The binder covers a patch of MLP-like protein 328 (MLP328), from Arabidopsis thaliana, made up of a strand near the start of the chain, a helix near its end, and parts of nearby strands and loops.

Target sequence: MATSGTYVTEVPLKGSAEKHYKRWRSENHLFPDAIGHHIQGVTIHDGEWDSHGAIKIWNYTCDGKPEVFKERREIDDENMAVTFRGLEGHVMEQLKVYDVIFQFIQKSPDDIICKITMIWEKQNDDMPEPSNYMKFVKSLAADMDDHVLKA

The binder is a 123-residue nanobody, numbered sequentially rather than by an antibody scheme.

Starting sequence: AVQLQASGGGFVQPGGSLRLSCAASGFTFSDYAMGWFRQAPGKEREFVSAISWSGDSTYYADSVKGRFTISRDNSKNTVYLQMNSLRAEDTATYYCAADEYITYSSPKEYDYWGQGTQVTVSS

The predicted pose of the binder on its target:
Amino acid sequence: MATSGTYVTEVPLKGSAEKHYKRWRSENHLFPDAIGHHIQGVTIHDGEWDSHGAIKIWNYTCDGKPEVFKERREIDDENMAVTFRGLEGHVMEQLKVYDVIFQFIQKSPDDIICKITMIWEKQNDDMPEPSNYMKFVKSLAADMDDHVLKA
Amino acid sequence: AVQLQASGGGFVQPGGSLRLSCAASGFTFSDYAMGWFRQAPGKEREFVSAISWSGDSTYYADSVKGRFTISRDNSKNTVYLQMNSLRAEDTATYYCAADEYITYSSPKEYDYWGQGTQVTVSS
Repeated sequence: MATSGTYVTEVPLKGSAEKHYKRWRSENHLFPDAIGHHIQGVTIHDGEWDSHGAIKIWNYTCDGKPEVFKERREIDDENMAVTFRGLEGHVMEQLKVYDVIFQFIQKSPDDIICKITMIWEKQNDDMPEPSNYMKFVKSLAADMDDHVLKA
Repeated sequence: AVQLQASGGGFVQPGGSLRLSCAASGFTFSDYAMGWFRQAPGKEREFVSAISWSGDSTYYADSVKGRFTISRDNSKNTVYLQMNSLRAEDTATYYCAADEYITYSSPKEYDYWGQGTQVTVSS
């Protein structure tokens, strides 16, 4: 049983990679209104909404359980990628490393892929692998799709 | 019924090449990420390579980077593993695995598994 690993998925989305990237990079305050059954709140702990190195706190529901997650983000505009590095929260009780990378790639004028990479390490051998969190973040990207096209 | 049939194993000298195939049926192949794992006697099953459902992304264990290439042909419902510059430590049973949309580095998370094909690298 692996104590660390990497998960990857690709979510097909519609529209502009730049608009989807901007949503995840800079506009997390719009998440509760758009996908409120997943995300109930996002607040700034340090920095600004659009700042590299900002620290944000997420209130979300995963597998029917409300949870809290604190992350520092890294912004890579050249690749339209944002990384959420886990600092604290329910997930960090299971994992000592939990980094999630969202990269937006334009495939054609109206078709994009959101590539999600999750890099993880368990707190100890008894902890479950974070496959439920991977399925959760995949659903966030998929469900946000319609709301980016409207904005 | 879902079936994954791995083939192409055999005996080969160090430095040689083999190409493994894994033919899939019983599910919509283009919706599935595919992976290759291997298990040597006395060892745990380990990750070798994976390819995303779209085919756009490929992943390799460090021990095989530069020597192995994964590919897929959705028209034939088949995933391949081209193994070049083979070494004695590549000796193992190789298994293909499938999961809907997500590539995992851990064998525990894959829903479907093939029976395996033996690769023996020996002088």

Every structure and binding outcome here comes from computation rather than experiment. Each mutant is compared with the parent sequence, meaning the best design so far.

Is Y101W, in the binder's CDR3 loop, likely to hurt the interaction? The starting design has no reliable pose, so the contacts of Y101 are unknown. No, it is predicted to help greatly, and this mutant becomes the parent sequence. W101 rests against target Y7 and helix residues S131, M134, K135 and K138. Its broad indole ring probably bridges strand and helix better than tyrosine can.

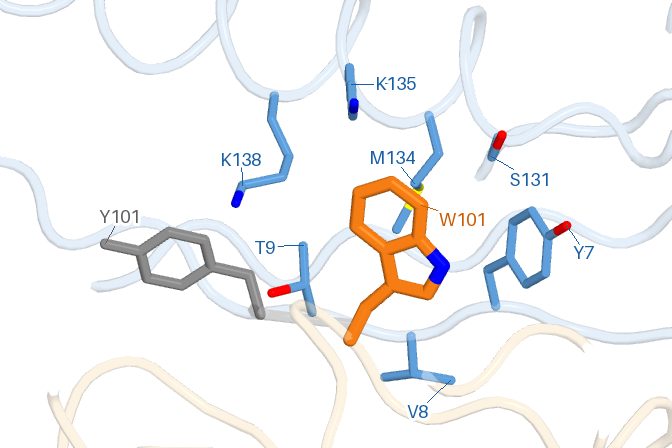
Y101W near target Y7, M134 and K138, with the old binder laid onto the new pose, the old side chain gray, the new one orange and target residues blue. Here and below, any dashes link polar atoms that lie close in one sampled model; the text follows the consensus of the predictions, so the two can differ.

Which direction does binding move with S57T, T103R and S106T? Binder S57 and S106 hydrogen-bond to target E10 and E129 respectively, while T103 lies against target Y7. Predicted binding stays about flat, so the parent sequence stands. T57 keeps its bond, and R103 adds hydrogen bonds to target Y7 and S131 and a salt bridge to E129. Losing the bonds from binder S106 to target E129 and binder Y59 to target K115 may offset these gains.

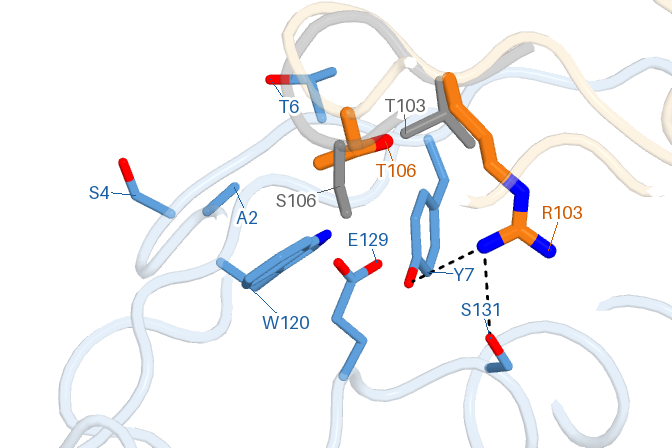
T103R and S106T near target Y7, W120, E129 and S131.

Would a mutant with W101Y, I102F and S106T lose grip? Binder W101 spans strand and helix, I102 pairs backbone to backbone with target V8, and S106 bonds to target E129. Yes, its modelled grip loosens greatly, and it is dropped. No reliable pose remains. Losing tryptophan is a likely cause, though I102F may contribute.

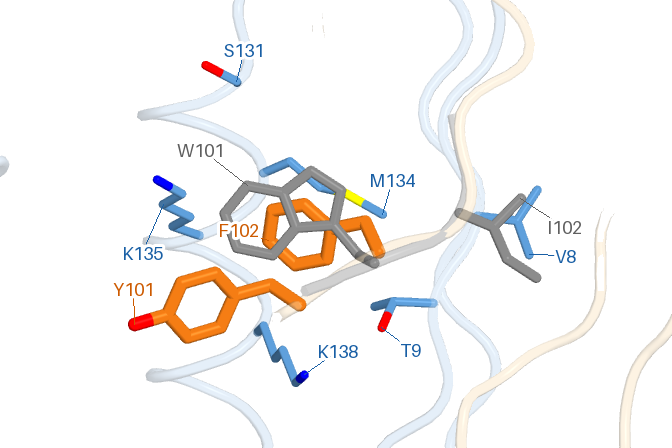
W101Y and I102F near target V8, M134 and K135, with the old binder laid onto the new pose.

Should I expect W101F with S106T to boost binding? Binder W101 touches target Y7 and the helix as far as K138, and S106 bonds to target E129. No, expect a decline, so neither change is kept. F101 meets target T9 and part of the helix but misses Y7 and K138, while T106 only grazes the target. The smaller ring probably cannot cover the whole patch.

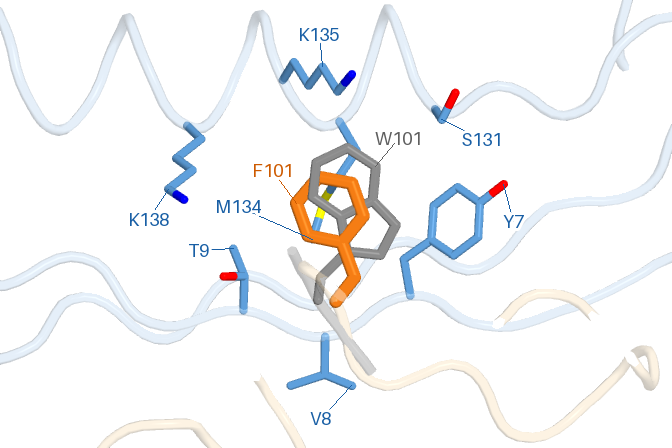
W101F near target Y7, T9, M134 and K138.

Could you tell me whether D31E, W101Y and S106T would hurt the interaction? Binder D31 has no steady contact, W101 covers strand and helix, and S106 bonds to target E129. Yes, they probably hurt, though the prediction is uncertain, and the parent sequence stays. Y101 touches target Y7, T9 and M134, E31 remains free, and T106 brushes target S4. Reduced helix coverage is a plausible cost.

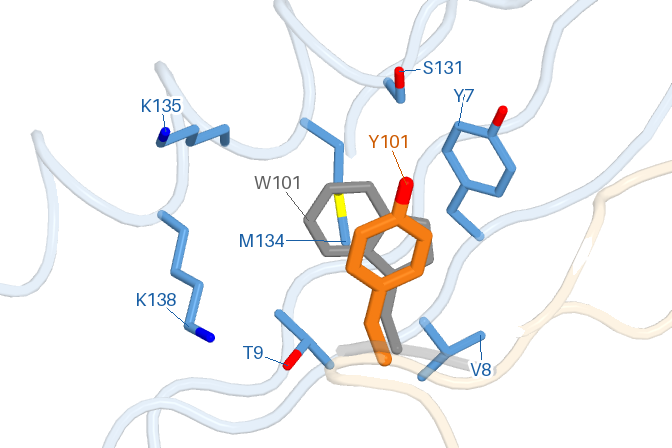
W101Y near target Y7, T9 and M134.

Which way does binding move with S106T and E109Q? Binder S106 bonds to target E129, and binder E109 presses its negative charge against that same acid. Computed binding hardly moves, and the mutant is set aside. Q109 removes the charge conflict but barely reaches E129, and T106 loses the hydrogen bond, so the effects may cancel.

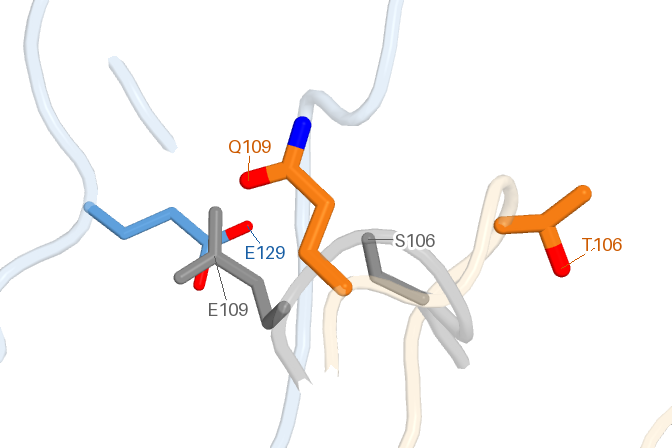
S106T and E109Q near target E129, with the old binder laid onto the new pose.

If S57T, T103R, Y104L and K108D were made, would the binder lose grip? Its S57 bonds to target E10, T103 touches target Y7, Y104 lies on target T6 and pairs with its backbone, and K108 grazes target M1. No, the predicted grip tightens greatly, and all four changes enter the parent sequence. R103 bonds to target Y7 and S131 and forms a salt bridge with E129, while the other three keep their predecessors' contacts. S57T and T103R give no gain alongside S106T, so Y104L, K108D or keeping S106 may matter; the contacts do not settle which.

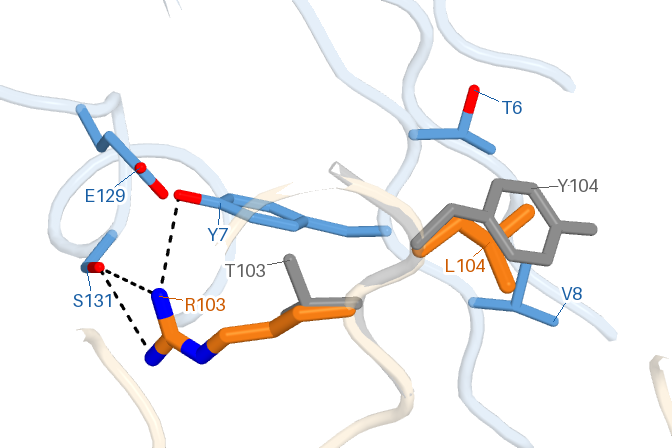
T103R and Y104L near target T6, Y7, E129 and S131.

Should I expect a boost from D56N, Y59V and W101Y? Binder D56 forms a salt bridge with target K107 while sitting near the like-charged E10, Y59 leans on target V8, and W101 spans strand and helix. No, expect a steep decline, and the parent sequence is retained. The mutant cannot be placed with confidence. Losing tryptophan probably contributes, perhaps compounded by removing the charge at 56 and the ring at 59.

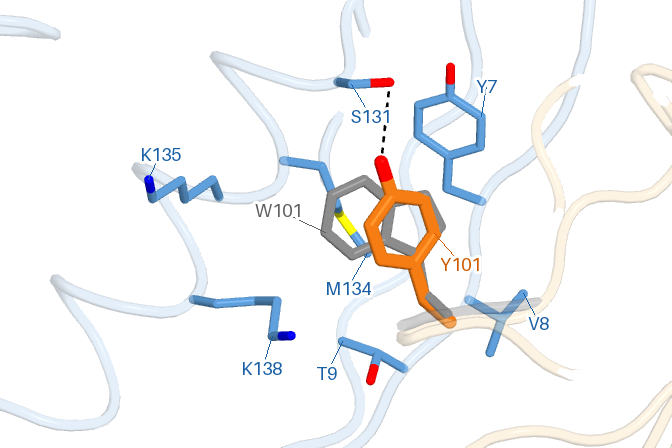
W101Y near target Y7, V8, M134 and K138.

Are D31E, S105G and S106T likely to hurt the interaction? Binder D31 has no steady partner, S105 skims the target's first residues, and S106 bonds to target E129. No, they are predicted to help, and all three are carried forward. T106 nestles against target A2, W120 and E129, E31 stays free, and binder R103 loses its bond to target S131. G105 barely meets the target but might let the loop bend more easily, although no change is isolated here.

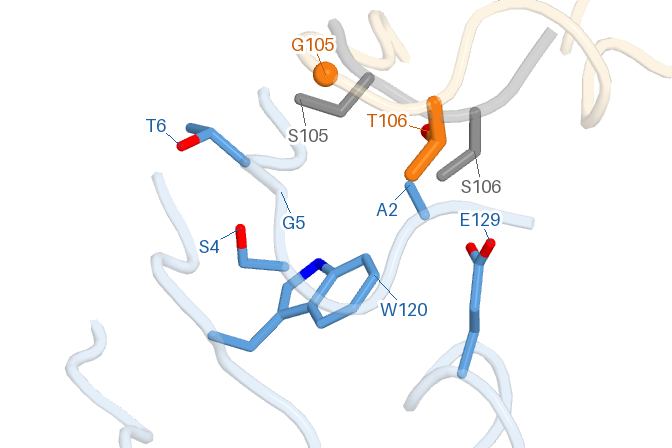
S106T and S105G near target A2, S4, W120 and E129.

Where does binding go with T106S and E109Q? Binder T106 contacts target A2, W120 and E129, and binder E109 also sits against E129. Nowhere much, according to the prediction, so the parent sequence holds. S106 touches target W120 and regains the E129 hydrogen bond, while Q109 touches E129 without repelling it. Serine's bond may be worth about as much as threonine's packing.

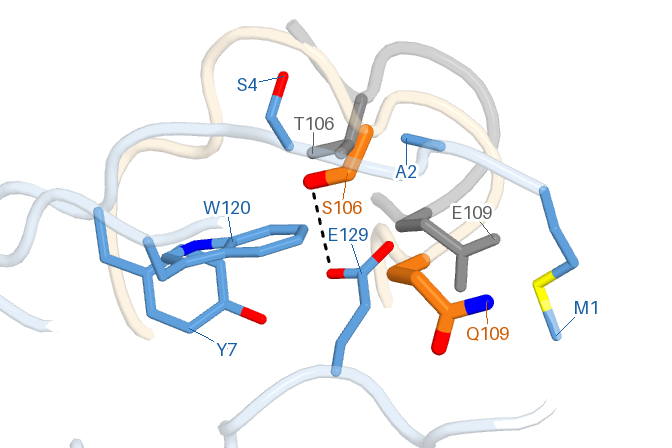
T106S and E109Q near target A2, W120 and E129.

Would W53N with E109N loosen the grip? Binder W53 bonds to the backbone of target E10 and covers E10, P12 and I113, while E109 lies against target E129. No, the modelled grip stays about the same, and neither change is adopted. N53 keeps the backbone bond without the packing, and N109 bonds to target E129. Gains elsewhere, including a salt bridge from binder E100 to target K135, may balance the lost contacts.

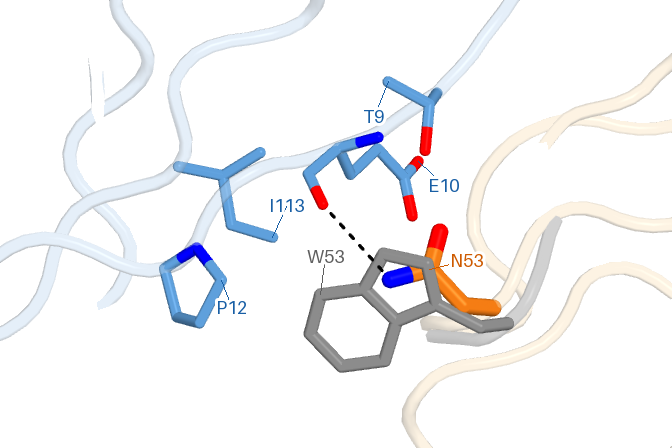
W53N near target E10, P12 and I113.

Can I expect P107W and E109Q to boost binding? Binder P107 makes no lasting contact, and E109 sits against target E129. No, expect little change, which leaves the parent sequence in place. Q109 touches target M1 and E129, but W107 finds no steady partner, so its large ring probably adds little to the interface.

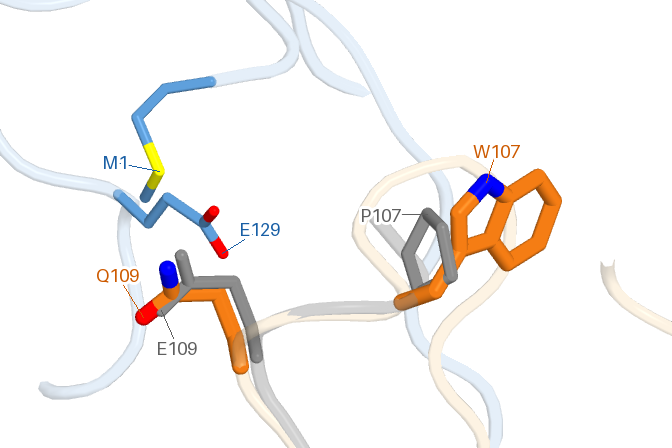
E109Q and P107W, shown with target M1 and E129.

Could you let me know whether T106S, P107F and E109Q would hurt the interaction? Binder T106 rests on target A2, W120 and E129, P107 is free, and E109 abuts target E129. No, they are predicted to help slightly, and this mutant becomes the parent sequence. S106 bonds to target E129 and Q109 lies against it, though binder D108 now brings a like charge close. Only P107F separates this from the earlier T106S and E109Q mutant, yet F107 has no steady contact to explain the small gain.

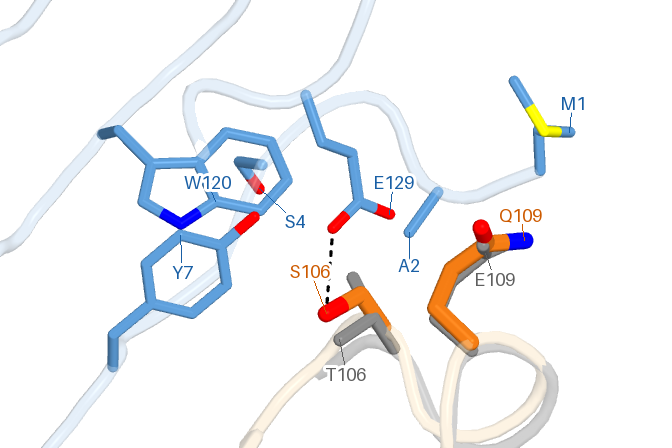
T106S and E109Q near target Y7, W120 and E129.

Which direction does binding take with S30D and E31D? Neither of these CDR1 residues steadily touches the target. Predicted binding stays essentially flat, and the changes are left behind. Neither aspartate finds a partner, which suggests that these positions lie outside the working interface.

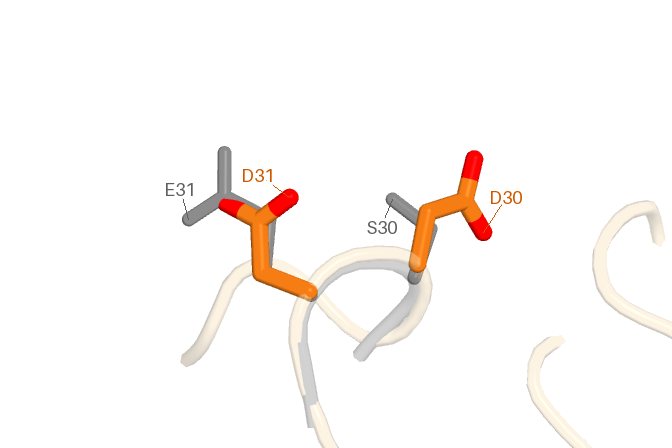
S30D and E31D, with no target residue close enough to be drawn.

If G105N, F107P and Q109E were made, would the binder lose grip? Its G105 grazes target A2, S4 and G5, F107 is free, and Q109 touches target E129. Yes, the computed grip loosens, and the parent sequence is kept. N105 presses on target G5, E109 again sets a negative charge against target E129, and binder S106 loses contact with target W120. Crowding, repulsion or a stiffer loop could each contribute.

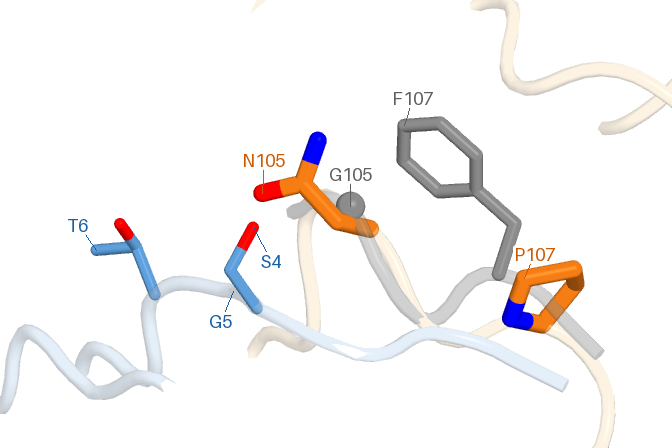
G105N and F107P, shown with target S4, G5 and T6.

Should I expect S30D and F107W to boost binding? Neither S30 nor F107 of the binder holds a steady contact. No, expect about the same binding, so the parent sequence remains. D30 and W107 also lack stable partners, which probably explains why the added charge and bulk matter so little.

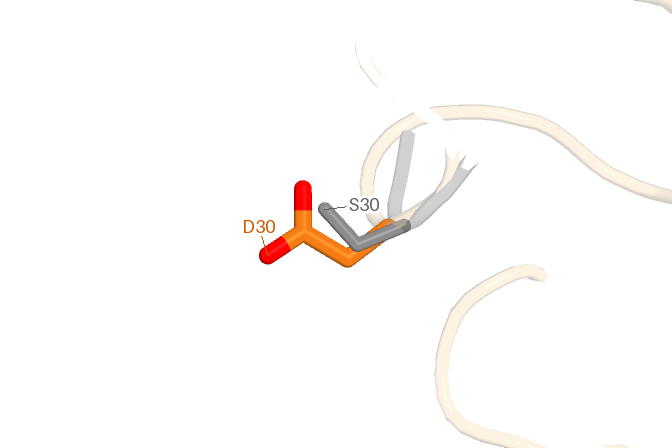
S30D, with no target residue near enough to be drawn.

Are W53K, T57Q and W101Y likely to hurt the interaction? Binder W53 covers target E10 and P12 and bonds to the E10 backbone, T57 bonds to target E10, and W101 spans strand and helix. Yes, they are predicted to hurt it badly, and the mutant is dropped. K53 keeps the backbone bond but loses target P12, Q57 switches to target K115, and Y101 bonds to target S131 but misses K135 and K138. Packing on target T6 and V8 also fades. Losing W101 is again a likely cause, though the other changes may share the cost.

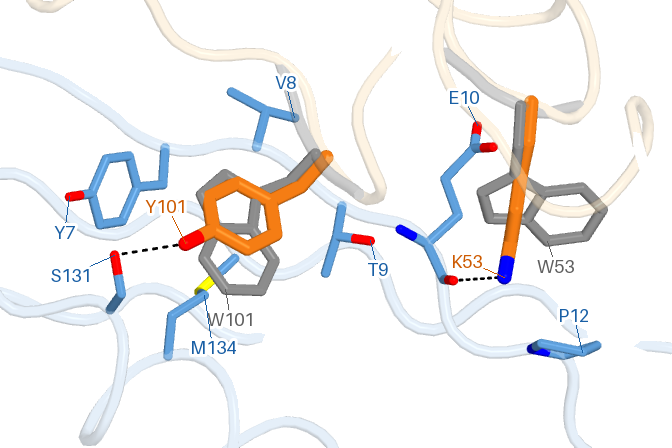
W101Y and W53K near target Y7, E10, P12 and M134.

Which design comes out best overall? It is the parent sequence left by T106S, P107F and E109Q, which has a confidently modelled interface and is predicted to bind far better than the start. It carries D31E, S57T, Y101W, T103R, Y104L, S105G, P107F, K108D and E109Q, with position 106 back at serine.

Final sequence: AVQLQASGGGFVQPGGSLRLSCAASGFTFSEYAMGWFRQAPGKEREFVSAISWSGDTTYYADSVKGRFTISRDNSKNTVYLQMNSLRAEDTATYYCAADEWIRLGSFDQYDYWGQGTQVTVSS

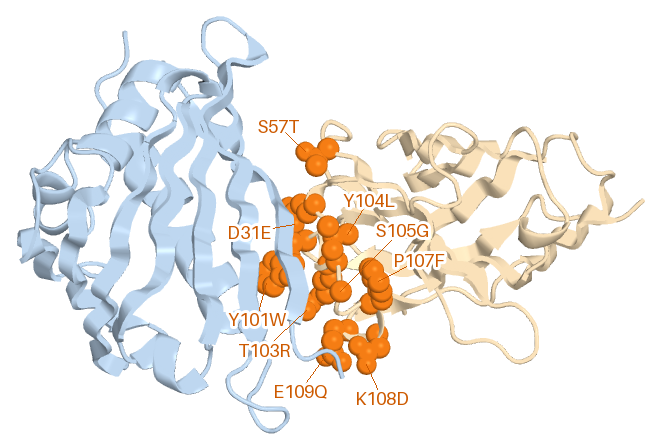
The whole final complex, with the target pale blue, the binder pale orange and side chains that differ from the start as orange spheres.

What does this target want from a binder? Above all, the predictions favor tryptophan at binder position 101, covering target Y7 and the helix from S131 to K138. Beside it, binder I102 and L104 pair with the backbone of target V8 and T6 and lay aliphatic side chains on them. The favored designs meet target E129 with arginine at 103 and a small hydroxyl side chain at 106, and have glycine at 105, though these were tested only alongside other changes. A neutral amide at 109 fits but shows no clear benefit of its own.

In CDR2, the modelled interface uses the hydroxyl-bearing S52, S54 and T57 to bond to target E10, the acidic D56 to meet target K107, and the aromatic Y59 to cover target V8. Binder W53 appears replaceable by asparagine, at least together with E109N, and positions 30, 31 and 107 offer little direct contact. The predictions argue most consistently against a smaller ring at 101, and also against combining asparagine at 105 with proline at 107 and an acid at 109.